# Mutations in a nanobody modelled against L-fucose mutarotase

The surface covered by the binder combines helices, neighbouring strands and a long loop near the C-terminus of an L-fucose mutarotase from Chloroflexota. The binder is a 115-residue nanobody, numbered sequentially rather than by an antibody scheme.

Target sequence: MRTYGLVINLNDDPKVISEYKKFHKSVWPKVKSDIIDSGITQMKIFIFEATLFMYLEASEDFDFSLLANASKETKEWNKLMSILQVPVSSVKPGEWWHQLEKVYDLKW

Starting binder: EVQLVESGGGLVQTGDSLRLSCAASGSDTNDYVMAWFRQAPGKQRELVARVDDEGNTNYADFAKVRFTISRDTAKQTVYLQMSSLRPEDTAVYYCAVVVWLLGYWGQGTQVTVSS

All structures and binding outcomes here are in silico predictions, not measurements. Each candidate is made from, and compared with, the best design so far, called the template. Mutations always refer to the binder.

## 1. D53K

The D53K variant is built from the starting design and is predicted to be much the weaker binder. D53, in CDR2, forms a salt bridge with the target's helical K79, whereas the mutant finds no reliable binding arrangement. Repulsion between the two lysines is a likely cause.

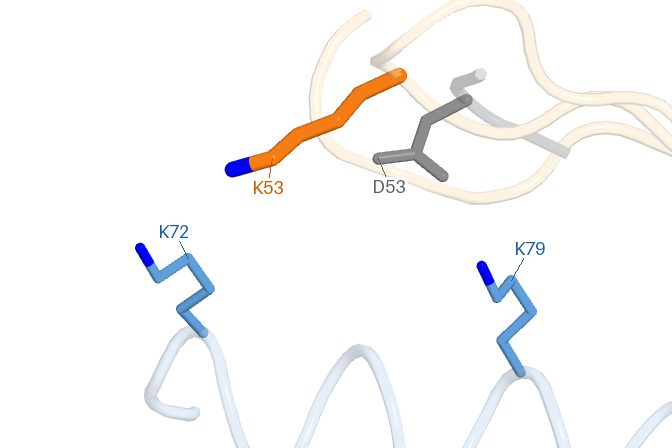
D53K with target K72 and K79, showing the old side chain in gray, the new one in orange and target residues in blue. The close-ups each come from a single predicted structure, whose polar contacts are dashed; the description keeps to bonds found in a majority of the models.

## 2. L101M

Introduced into CDR3, L101M gives a predicted affinity that is essentially conserved. Leucine rests against target M54, F64, L67 and W97. Methionine exchanges F64 for L56 and keeps the backbone hydrogen bonds to target W96 and W97. The pocket appears to accept either nonpolar chain, and the template retains leucine.

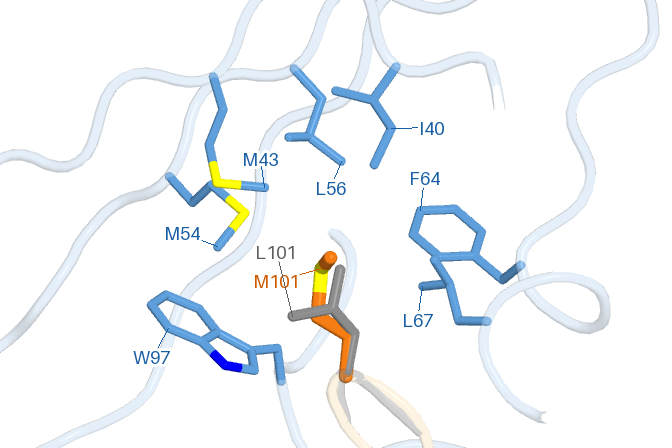
L101M among target residues including M54, L56, F64, L67 and W97.

## 3. W100K

With W100K, the modelled hold on the target loosens. This CDR3 tryptophan lies against target D34, I35, L67, A70, T74 and N78, and hydrogen-bonds to N78. The lysine variant cannot be placed with confidence. A slender, charged chain probably substitutes poorly for a broad ring beside I35 and L67.

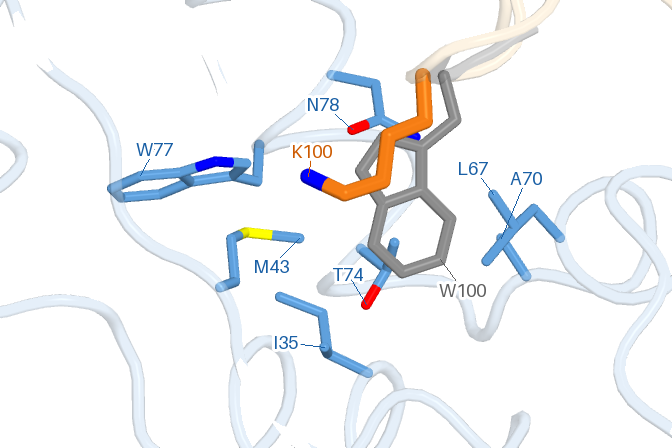
W100K with target residues including I35, L67, T74 and N78.

## 4. R50K and N58W

Variant R50K/N58W, altered twice in CDR2, is predicted to be affinity-enhancing. R50 hydrogen-bonds to target S82 and lies against I83. K50 instead bonds to the backbone of S82, I83 and Q85, where a helix ends and exposed carbonyls can suit a positive charge, and it also reaches W96. N58 only grazes target I83, while W58 meets V86 and hydrogen-bonds to N11.

The gain comes despite losses that include binder D52's salt bridge to target K79. Neither mutation is tested alone, so the credit cannot be divided. Both enter the template.

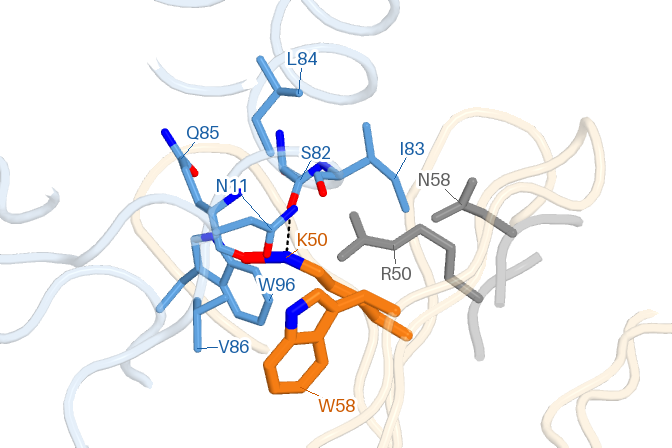
R50K and N58W with target residues including N11, S82, I83, Q85, V86 and W96.

## 5. D31F

Built from the new template, the D31F variant is predicted to be the weaker binder. D31, in CDR1, lies against target K75, but phenylalanine finds no lasting partner. Binder V33 and K50 also lose contact with target S82 and W96, respectively. An acid plausibly suits this lysine-bearing helix better than a ring does.

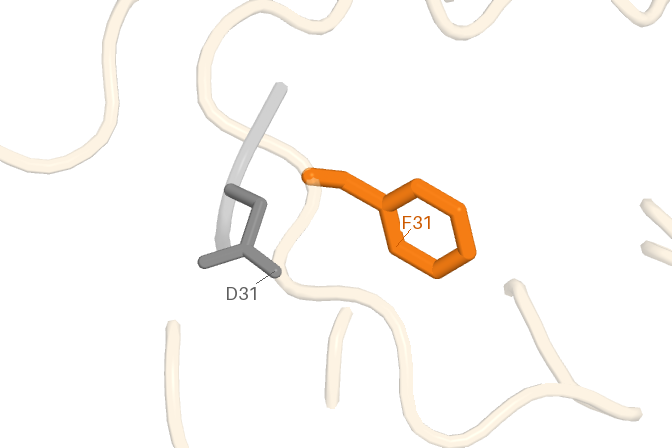
D31F with the old binder laid onto the new pose and no target residue near enough to draw.

## 6. D31E and L101N

Introduced together, D31E and L101N give a predicted affinity that is severely compromised. E31 makes a salt bridge with target K75. N101 loses contact with target M54 and L67 and its backbone bond to W97, while binder W100 shifts from target I35 and T74 toward M54 and F64. A polar amide in the nonpolar pocket is the likelier culprit, although the mutations are not separated.

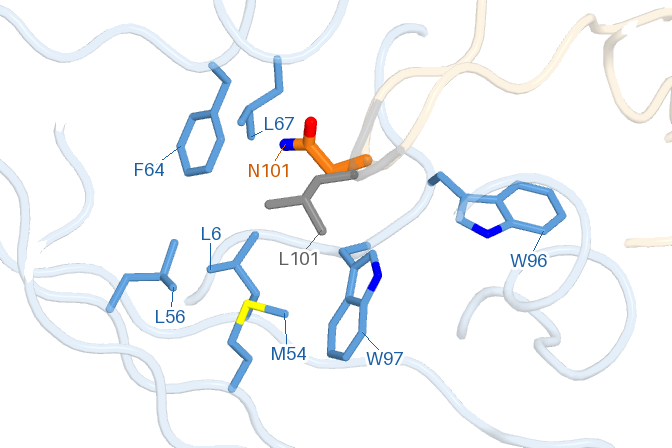
L101N among target residues including M54, F64, L67, W96 and W97.

## 7. D53Y

With D53Y, the computed hold on the target loosens. The template's aspartate both rests against target K79 and pairs with its charge, whereas tyrosine merely brushes it. Alongside D53K, this suggests that negative charge matters here, with its removal costing less than its reversal.

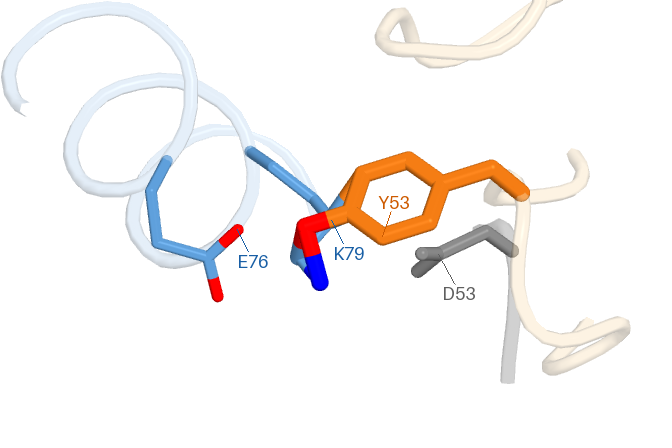
D53Y beside target E76 and K79.

## 8. V98A

Variant V98A is predicted to be affinity-enhancing. This CDR3 valine touches target S82 and W96, and alanine keeps only W96. Elsewhere, binder D31 gains a salt bridge to target K75, and binder N30 a backbone hydrogen bond to K79. Binder W58 moves from target N11 to I83, and K50 leaves W96. The smaller side chain may let the nanobody settle more favorably against the helix. V98A joins the template.

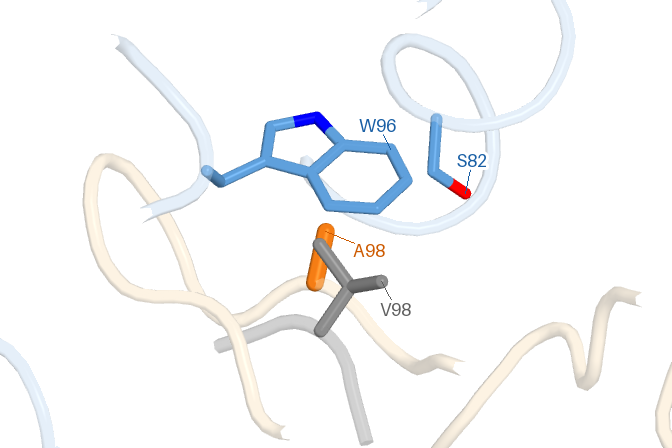
V98A beside target S82 and W96.

## 9. Y104R

Built from the updated template, the Y104R variant is predicted to be the stronger binder. This CDR3 tyrosine scarcely reaches target A68, and arginine has no persistent target partner, so the contacts do not explain the gain. Y104R is carried forward.

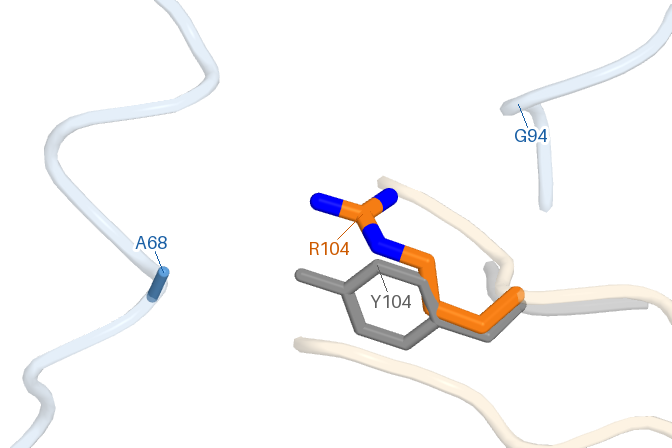
Y104R with target A68 and G94.

## 10. D31F and E54D

Introduced together, D31F and E54D give a predicted affinity that falls sharply. F31 gives up the salt bridge to target K75 and only skims K79, while binder N30 loses its bond to K79. In CDR2, D54 forms a salt bridge with target K79 where E54 has no stable contact. The new charge pair does not rescue the candidate.

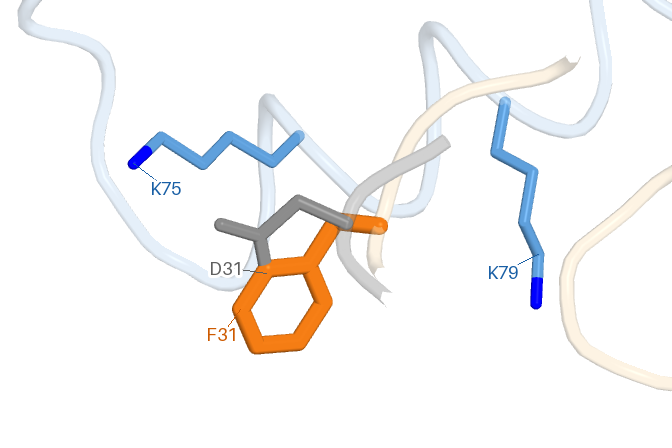
D31F beside target K75 and K79.

## 11. D31F

With D31F alone on the current template, the modelled hold loosens. The ring lies against target K75 and K79, but the K75 salt bridge and binder N30's hydrogen bond are gone. Nonpolar contact apparently cannot replace them. The decline is smaller than in candidate 10, suggesting that E54D adds a cost there despite its salt bridge.

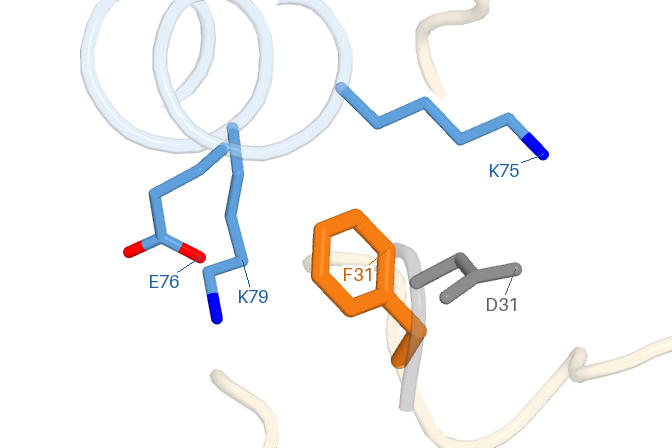
D31F with target K75, E76 and K79.

## 12. G103N

Variant G103N is predicted to be strongly affinity-lowering. G103, in CDR3, makes a backbone-to-backbone hydrogen bond with G94 in the target's long loop. With asparagine, no dependable complex emerges. This close approach may need glycine's small size or its backbone flexibility.

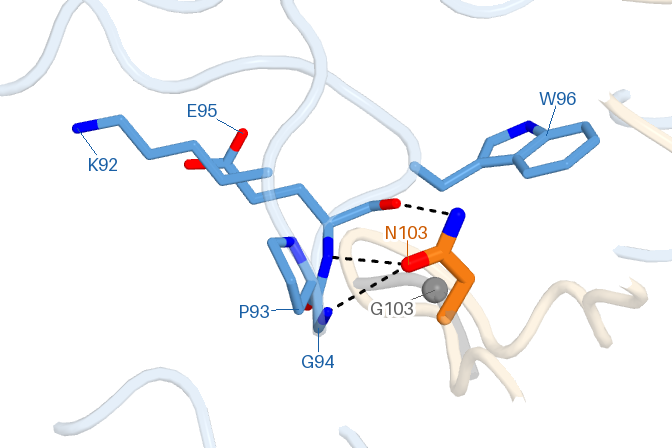
G103N beside target residues K92 through W96.

## 13. T29V

Built from the template, the T29V variant is predicted to bind neither more strongly nor more weakly. Neither residue at this CDR1 position maintains contact with the target, which probably explains why swapping a hydroxyl for a methyl matters little. Threonine stays.

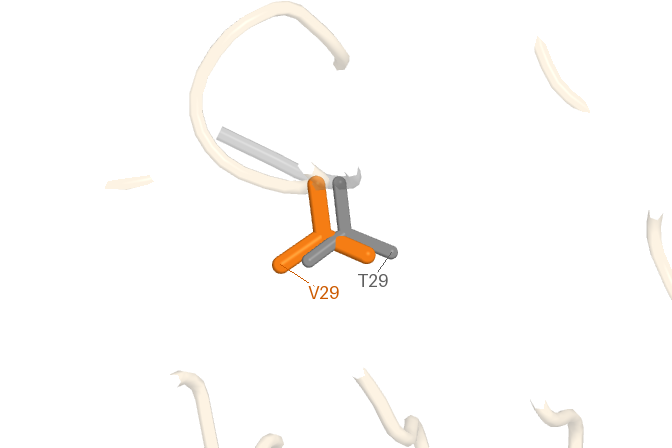
T29V, with no target residue near enough to draw.

## 14. G103R

Introduced into the binder, G103R gives a predicted affinity that is heavily compromised. In place of glycine's backbone pairing with target G94, the model yields no convincing docked arrangement. A short neutral amide and a long cation fare similarly, pointing to limited space or backbone geometry more than to charge.

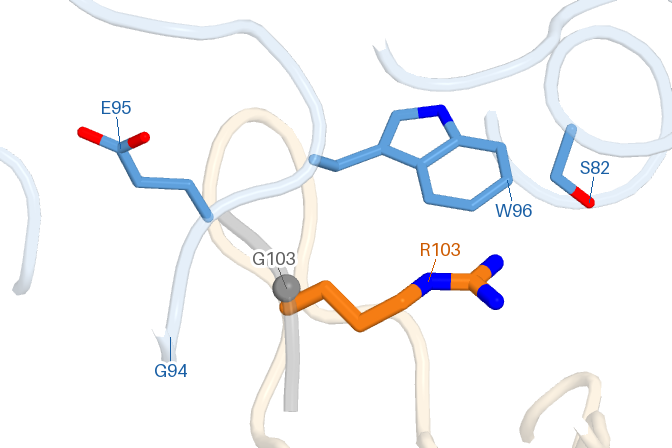
G103R with target S82, G94, E95 and W96.

## 15. T29V and D31F

With T29V and D31F, the computed hold on the target loosens. Position 29 remains out of contact. F31 spreads over target K75, E76 and K79, but the K75 salt bridge and binder N30's bond to K79 again disappear. The single mutants indicate that D31F accounts for the loss.

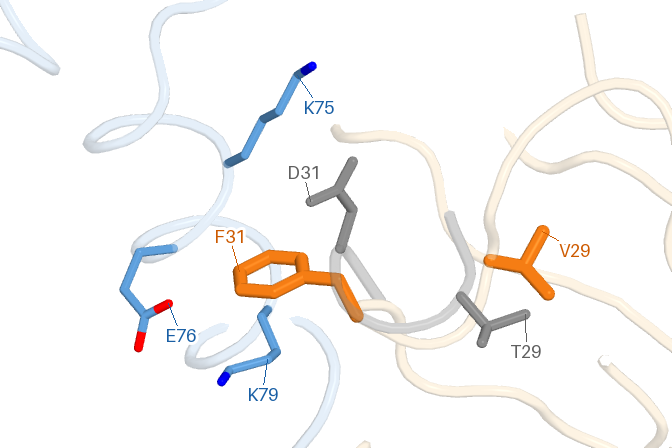
D31F and T29V with target K75, E76 and K79.

## 16. T29V and W100G

Variant T29V/W100G is predicted to be markedly affinity-lowering. V29 again stays clear of the target. W100 covers target I35 and L67, whereas glycine makes only a glancing contact with N78, and binder D31 also loses target K75. Since T29V alone is neutral, removal of the ring is the probable cause.

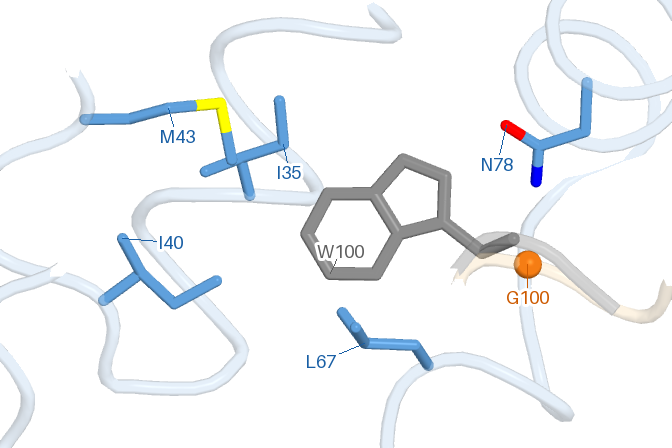
W100G with target residues including I35, L67 and N78.

## The final design and what the target favors

The best design is candidate 9, which carries R50K, N58W, V98A and Y104R. Its interface is modelled with confidence, and its predicted binding is far better than that of the starting nanobody.

Final binder: EVQLVESGGGLVQTGDSLRLSCAASGSDTNDYVMAWFRQAPGKQRELVAKVDDEGNTWYADFAKVRFTISRDTAKQTVYLQMSSLRPEDTAVYYCAVAVWLLGRWGQGTQVTVSS

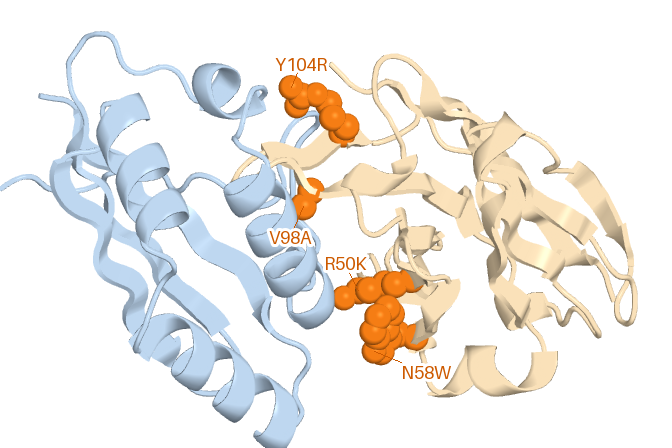
The final complex, with the target in pale blue, the binder in pale orange and side chains that differ from the start as orange spheres.

The predictions favor a CDR3 with a large aromatic at 100 against target I35 and L67, and leucine or methionine at 101 in the pocket lined by target M54, L67 and W97. They favor the smaller alanine over valine at 98, and glycine at 103, where the backbone pairs with the target's loop. Binder F37 and W105 also contact that loop, though neither is varied.

Along the helix, the predictions favor aspartates at binder positions 31 and 53, facing target K75 and K79. K50 and W58 are favored as a pair near target S82 to Q85. Arginine is preferred at 104 for reasons the contacts leave open, while position 29 accepts threonine or valine.

The changes to avoid, by these predictions, are aromatics in place of either aspartate, lysine at 53, loss of the ring at 100, a side chain at 103 and, less certainly, a polar residue at 101.